# Refining a minibinder against a response regulator

The target is a response regulator, or possibly one domain of it. Its binding site is largely helical, with neighbouring strands and loops completing the surface. All structures and binding outcomes here are computer predictions rather than assay results.

Target sequence: MTDPGLQPLLQTVYLVEDDAAVREALCDLLESAGMRVERFASAEELLASLHADMPGCLVADVRLPGLSGMELQAKLAETGLTIPIIIMTAHGDIPMVRKALKAGAVEFLTKPFQDSELLQAIDQAFAVDRARRQAEGIMRSLAARYDSLSARERQVMELVTDGMMNKEIADEISLSIVTVKLYRKQVMEKMQADSLADLVKMRQKLESLEK

Starting binder, 63 residues: MSREEIRNVIKSIERILNEGPSEDNLEEAEKLYELVEEALGESPSQSLEDLLYALRIIIIFAS

Folding the sequences together gives this model.
């Protein structure tokens, strides 16, 4: 049995389609392929149902009553959610296709499309989502450790990783040497650093991620 | 960049993330980064930007 903490996230297709017959046919296809689907009749309905975390991808018709698929993408960007988007569009919507590419859509599907084309686009979107989330998890683990430091601890970490000795740090920030040693111990523990060299590498990674 | 090429980049990213840092994985991630960056320069793609982001994190943490 694999480690439960290493199992892939369950990914969902968030389907936005206003035509009920088309929506149900697409949902049936996706479920028959073993996919989990949450369906919505409008962009507004999806936006009202947003989750804090939405592993998977969005499949949306470009032309919807109310907010369009493009407007939905823009609204999702405002929320800070990062979810791959597949836009379904009618044949001959060349300007719309060009605009969607500039807006960062993952994939287009020109109607009518084969079932296999939709399934392949979703598989790729899921894979992109999974890869990005895995990499983000590594970064967030380090960032969370840094965020757990107090302001004084961060100040001490900066001076220690600059190569300052305890006495120099104490003079710089007007603390006793004993207090500096306590802060250094806390920094090492909270950052889970095994050595000063390790802490220096952690600082370098944090600085690289800010750029 | 073809759908097949994108799929291969994703598989490599996933393998590297699962294996963890190594000199070989750093070198491979750097090569993939250049490939994806060149493809982005030819045509915008949010999908490729997400892959580039993942590769950047891999490179930073494998260095």
């Amino acid at each position: 049995m694999t480690d439960p903490g290493l199992q892939p996230l369950l990914q969902t297709v968030y389907l936005v389609e206003d035509d009920a017959a088309v929506r149900e046919a697409l949902c049936d296809l996706l479920e028959s392929a073993g996919m989990r689907v949450e369906r919505f009749a409008s962009a507004e309905e999806l936006l009202a149902s947003l989750h804090a975390d939405m592993p998977g991808c969005l499949v949306a018709d470009v032309r919807l009553p109310g907010l369009s698929g493009m407007e939905l993408q823009a609204k999702l960007a405002e929320t800070g959610l990062t979810i791959p988007i597949i836009i379904m569009t009618a044949h001959g919507d060349i300007p719309m296709v060009r605009k969607a590419l500039k807006a960062g859509a993952v994939e287009f599907l020109t109607k009518p499309f084969q079932d296999s084309e939709l399934l392949q686009a979703i598989d790729q979107a899921f894979a992109v989502d999974r890869a990005r989330r895995q990499a983000e998890g590594i970064m967030r683990s380090l960032a969370a450790r840094y965020d757990s430091l107090s302001a004084r601890e961060r100040q001490v970490m900066e001076l220690v990783t600059d190569g300052m000795m305890n006495k120099e740090i104490a003079d710089e920030i007007s603390l006793s040497i004993v207090t500096v040693k306590l802060y250094r111990k806390q920094v090492m523990e909270k950052m889970q650093a095994d050595s000063l060299a390790d802490l220096v590498k952690m600082r370098q990674k944090l600085e690289s991620l800010e750029k | 960049m073809s759908r097949e090429e994108i799929r291969n980049v994703i598989k490599s990213i996933e393998r590297i993330l699962n294996e963890g840092p190594s000199e070989d994985n750093l070198e491979e991630a750097e090569k993939l980064y250049e490939l994806v960056e060149e493809a982005l320069g030819e045509s915008p793609s949010q999908s490729l930007e997400d892959l580039l982001y993942a590769l950047r994190i891999i490179i930073i943490f494998a260095s």

Each variant is compared with the baseline, the best design so far. Mutations are always in the binder, and residues numbered above 63 belong to the target.

## 1. I10->V + L17->W + L51->V

In binder helix 1, I10 rests against target A127 and V128, and L17 against Q134 and A135. L51, in helix 3, meets V128. Computed binding goes down. V10 adds A131, W17 trades A135 for I138, and V51 only grazes V128. Looser packing there may contribute, but the mutations' effects cannot be separated.

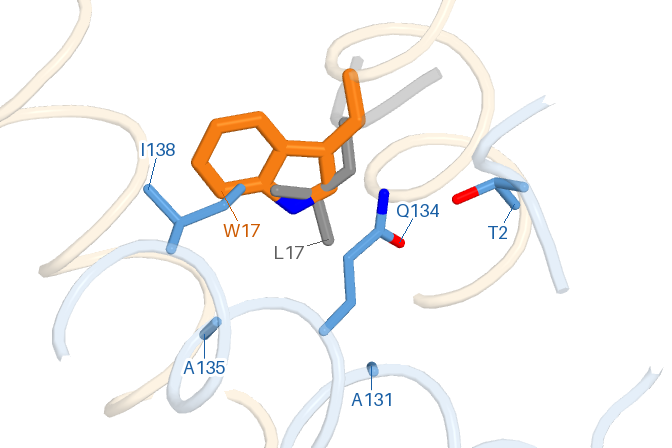
L17->W, with the old side chain gray, the new one orange, and target residues, including Q134, A135 and I138, blue. Dashes in these pictures mark polar contacts in a single prediction; the text follows the consensus of the predictions, so the two can differ.

## 2. E14->L

E14, in helix 1, forms a salt bridge with target R130. With leucine, computed binding falls sharply. L14 touches A131, which in this setting apparently cannot repay the lost charge pair.

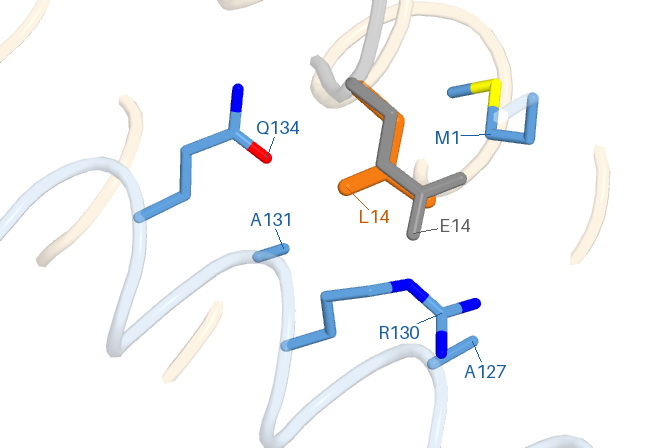
E14->L beside target A127, R130, A131 and Q134.

## 3. I10->V + R56->K

I10 lies against target A127 and V128, while R56, in helix 3, hydrogen-bonds to the backbone of S208 and K211. Computed binding goes up, making this the baseline. V10 keeps the same partners and K56 has no lasting one, so their contacts do not explain the gain.

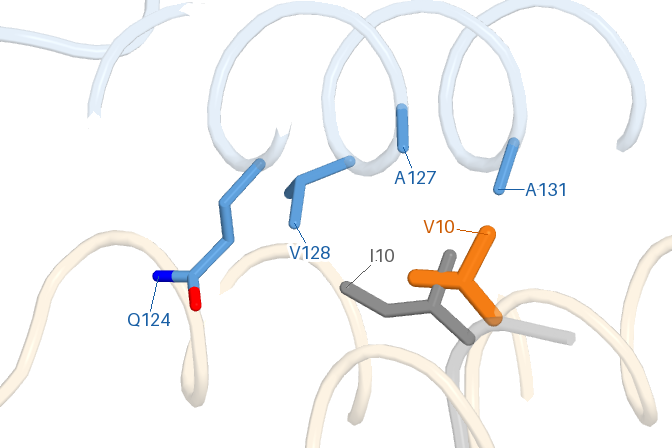
I10->V near target Q124, A127, V128 and A131.

## 4. L51->V

Binder L51 leans on target V128. Shortening it sends computed binding far down. V51 still reaches V128, but binder S47 no longer does. Valine is smaller and less suited to helices, which may unsettle this patch.

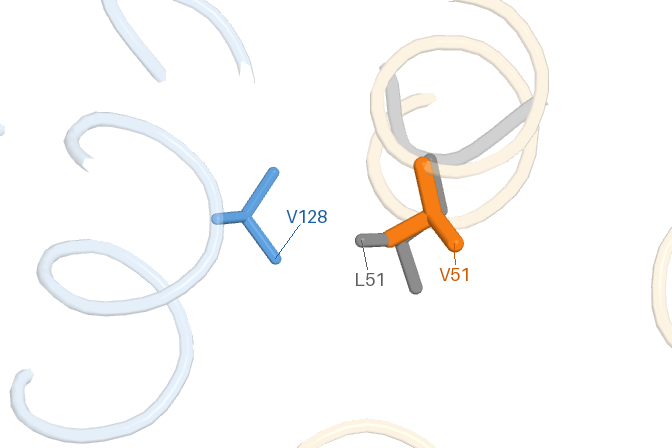
L51->V next to target V128.

## 5. V10->M + E14->Q

V10 contacts target A127 and V128, and E14 pairs with R130. Computed binding drops steeply, and the binder cannot be placed reliably. Crowding by methionine or loss of the charge could be responsible.

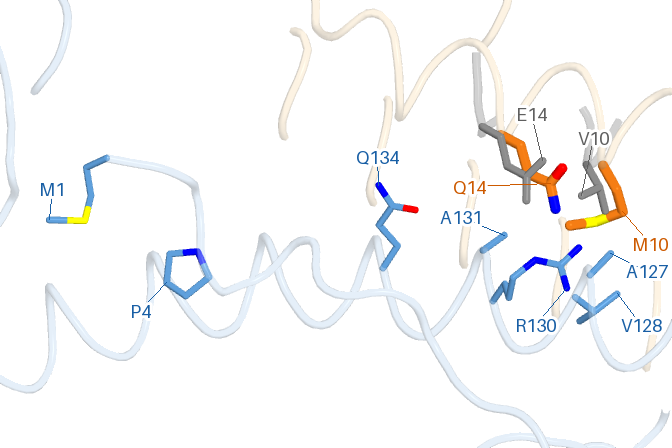
V10->M + E14->Q with target A127, V128, R130 and A131.

## 6. D50->M

D50, in helix 3, touches target V128 and forms a salt bridge with R132. This time computed binding rises, and M50 joins the baseline. It retains both neighbours and adds P84 and D129, while binder Q46 gains a hydrogen bond to the backbone of I85. A flexible nonpolar chain probably suits this partly hydrophobic spot better than a charge.

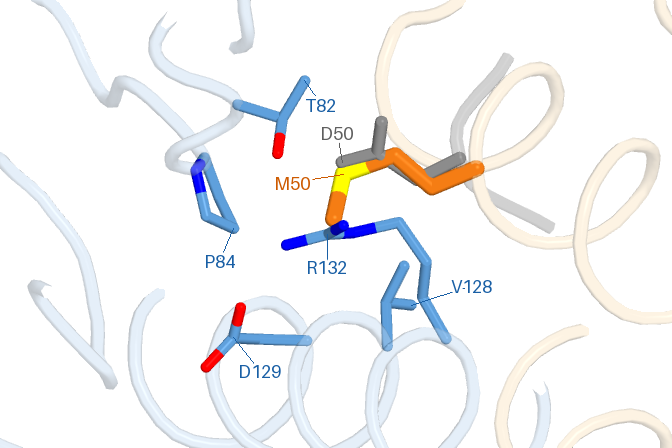
D50->M among target T82, P84, V128, D129 and R132.

## 7. N8->K + S43->G

Neither N8, in helix 1, nor the loop residue S43 has a persistent target partner. Computed binding is essentially unchanged, and the baseline stays. The replacements also remain clear of the target, which likely explains the tolerance.

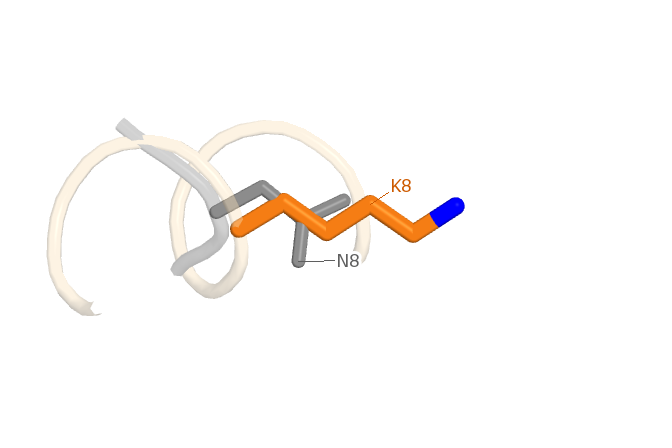
N8->K, with no target residue near enough to draw.

## 8. A54->Y

A54, in helix 3, lightly brushes target A131, R132 and A135. Computed binding goes down heavily, leaving no dependable model of the complex. The gap is probably too narrow for an aromatic ring.

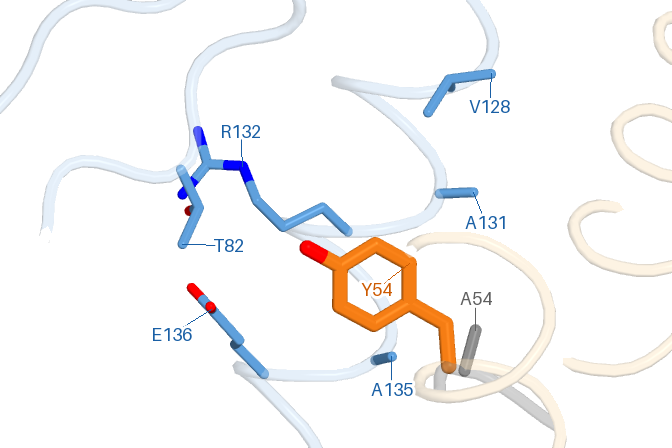
A54->Y facing target A131, R132 and A135.

## 9. R3->Y + I13->L + E14->D

In helix 1, R3 forms a salt bridge with target E107, hydrogen-bonds to Q124 and touches Q120 and A121. I13 skims A131, and E14 pairs with R130. The result is a decline in computed binding. Y3 hydrogen-bonds to D123, L13 still skims A131, and the shorter D14 only grazes Q134. Losing the salt bridges is a plausible cause.

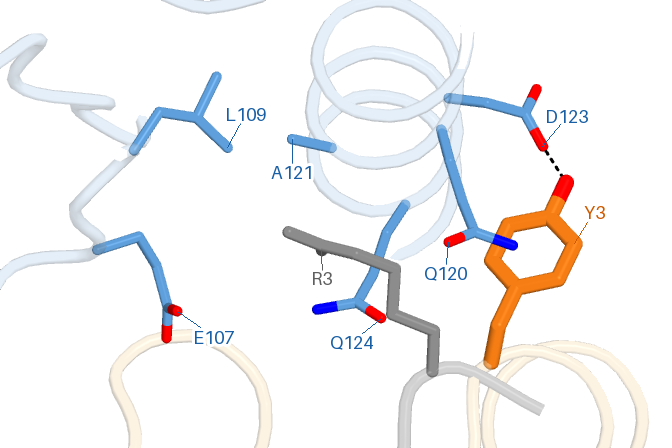
R3->Y near target E107, Q120, D123 and Q124.

## 10. I6->S + E14->L + N18->Q

Along helix 1, I6 rests on target Q124, E14 pairs with R130, and N18 has no regular partner. Computed binding goes up, and all three mutations enter the baseline. S6 hydrogen-bonds to Q124, L14 lies across A127, R130 and A131, and Q18 stays free. Binder P21 gains I138, although R3 loses its bridge to E107.

E14->L was harmful alone in variant 2. The accompanying mutations, or those adopted since, may let the helix settle where leucine fits more fully.

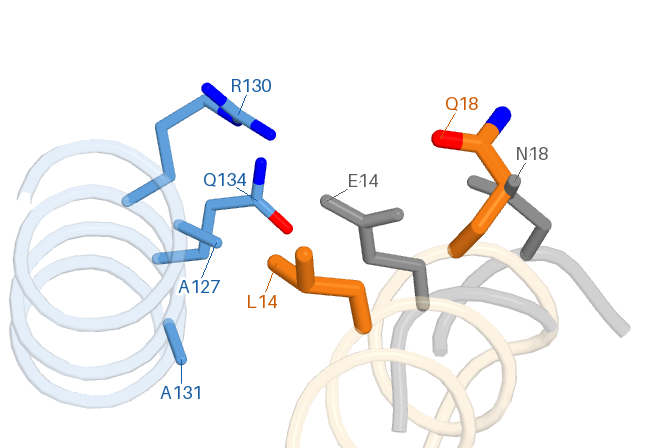
E14->L + N18->Q with target A127, R130, A131 and Q134.

## 11. S6->A + V10->T + K56->P

S6 hydrogen-bonds to target Q124, V10 touches A127, and K56 now bonds to the backbone of K211. Computed binding suffers a large fall. A6 and P56 lose those bonds, though T10 makes one to Q124. Proline may also distort helix 3.

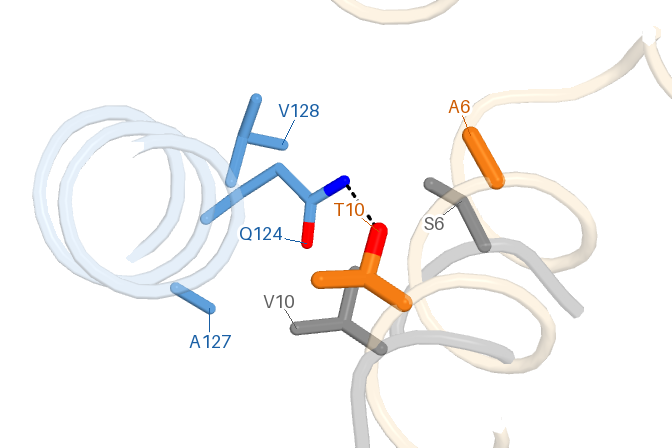
V10->T + S6->A beside target Q124, A127 and V128.

## 12. R7->T + A54->M + F61->W

R7, in helix 1, grazes target Q124, and A54 brushes A131, R132 and A135. F61, in helix 3, nestles among I138, M139, L142, K205 and L209. Down goes computed binding, by a wide margin, and the binder's placement becomes uncertain. Extra bulk at 54 or 61 may overfill the interface.

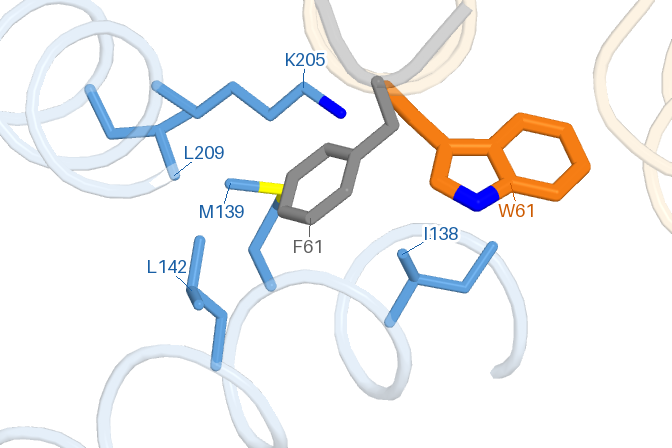
F61->W amid target I138, M139, L142, K205 and L209.

## 13. Y53->D

Y53, in helix 3, lies against target R132. Aspartate lowers computed binding greatly. D53 does form a salt bridge with R132, but binder K56 loses its bond to K211. The ring's broad surface seems more valuable than the charge pair.

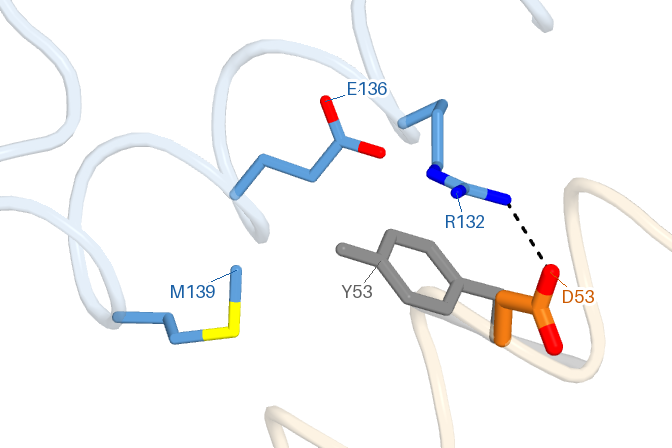
Y53->D near target R132, E136 and M139.

## 14. L51->M

Binder L51 sits against target V128. With methionine, computed binding goes down. M51 keeps that partner, so the contacts offer no explanation. Since valine also fares poorly, leucine's particular shape probably matters.

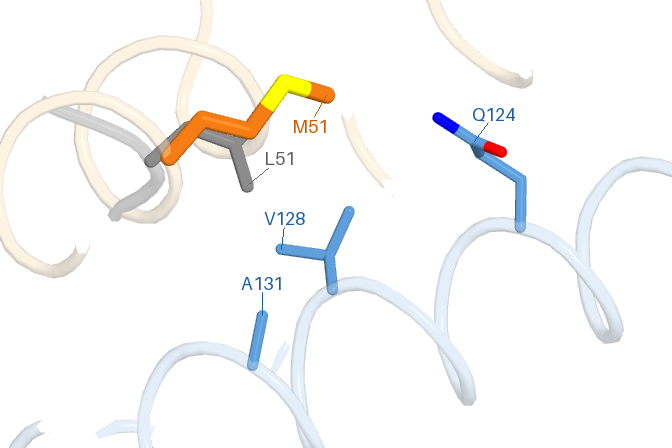
L51->M with target Q124, V128 and A131.

## 15. V10->L + L17->Y

V10 touches target A127, and L17 spans A131, Q134 and A135. Computed binding plunges, and no trustworthy arrangement emerges. Both replacements are larger and may hold helix 1 away from the target.

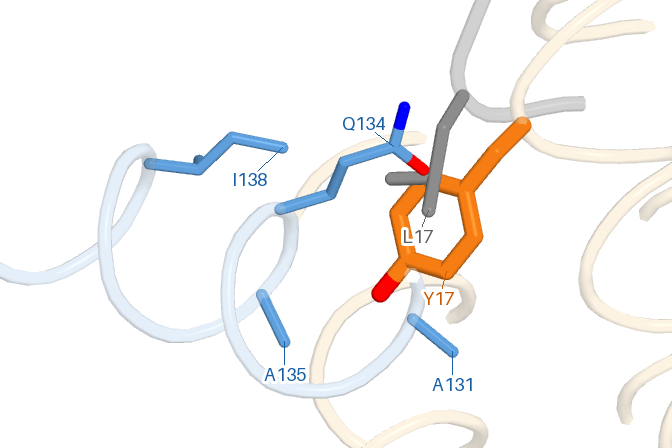
L17->Y beside target A131, Q134, A135 and I138.

## 16. R7->N + L14->R + A54->I

R7 skims target Q124, L14 covers A127, R130 and A131, and A54 brushes A131, R132 and A135. The variant shows much lower computed binding. N7 meets Q124 and I54 presses against A131 and R132, while R14 brings positive charge close to R130. Repulsion and crowding could both contribute.

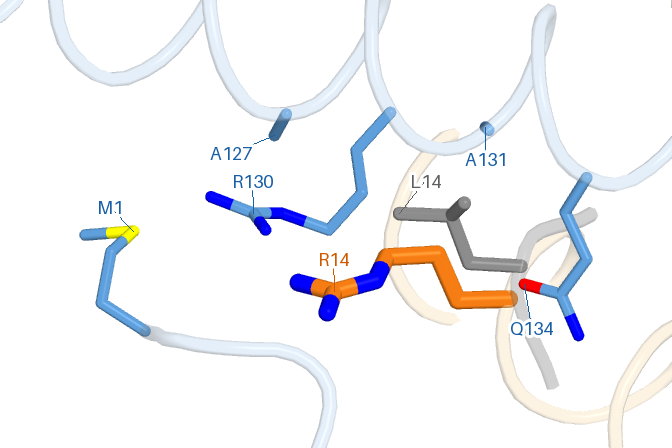
L14->R near target A127, R130, A131 and Q134.

## 17. V10->I + L14->F + M50->D

V10 meets target A127, L14 covers A127, R130 and A131, and M50 reaches T82, I83, P84, V128 and R132. Computed binding goes down a long way. I10 adds V128, and F14 trades A127 for Q134. D50 restores the R132 salt bridge but loses T82, I83 and P84. That reverses the gain of variant 6 and probably accounts for part of the drop.

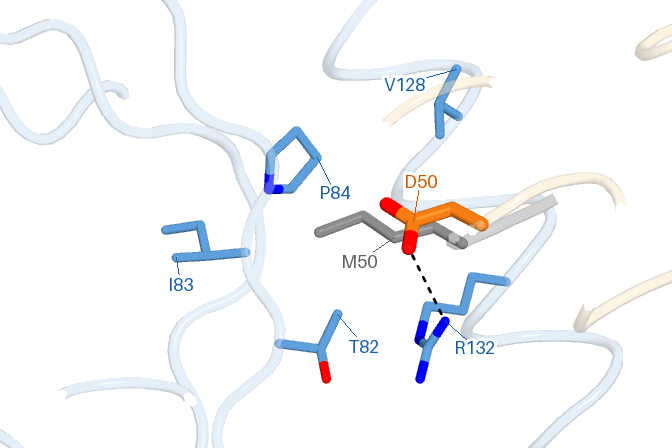
M50->D among target T82, I83, P84, V128 and R132.

## The resulting design

The best design is variant 10, carrying I6->S + I10->V + E14->L + N18->Q + D50->M + R56->K. Its computed binding is far above that of the starting binder, and its interface is modelled with confidence.

Final sequence: MSREESRNVVKSILRILQEGPSEDNLEEAEKLYELVEEALGESPSQSLEMLLYALKIIIIFAS

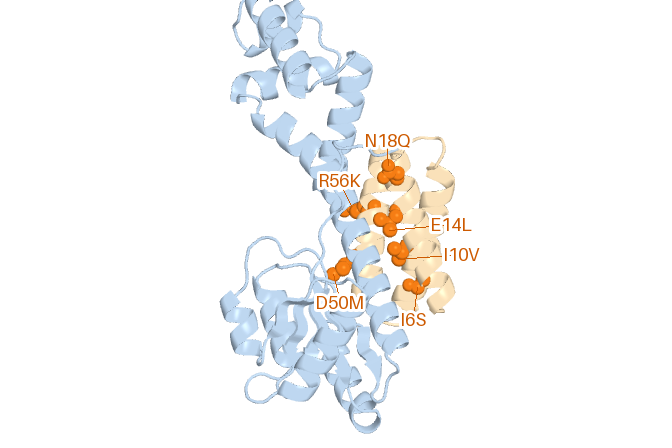
The final complex, with the target pale blue, the binder pale orange and the changed side chains as orange spheres.

## What this target wants

The predictions favor compact, mostly nonpolar side chains on binder helix 1: V10, L14 and L17 along target A127 to A135, with S6 hydrogen-bonding to Q124. Leucine at 14 depends on context, and was only favored alongside other changes.

On helix 3, they favor methionine at 50 reaching the target's T82 to P84 loop, leucine at 51 against V128, tyrosine at 53 against R132, and a small residue at 54. Binder Q46 adds backbone hydrogen bonds, while I57, I60 and F61 cover the largely hydrophobic patch around target M139, L142 and L209. These residues are retained throughout, but none is tested alone.

The predictions argue against bulk at 54 and against aspartate at 50 or 53, despite the salt bridges it makes. Combined mutations also suggest avoiding aromatic rings at 17, positive charge at 14 and proline within helix 3.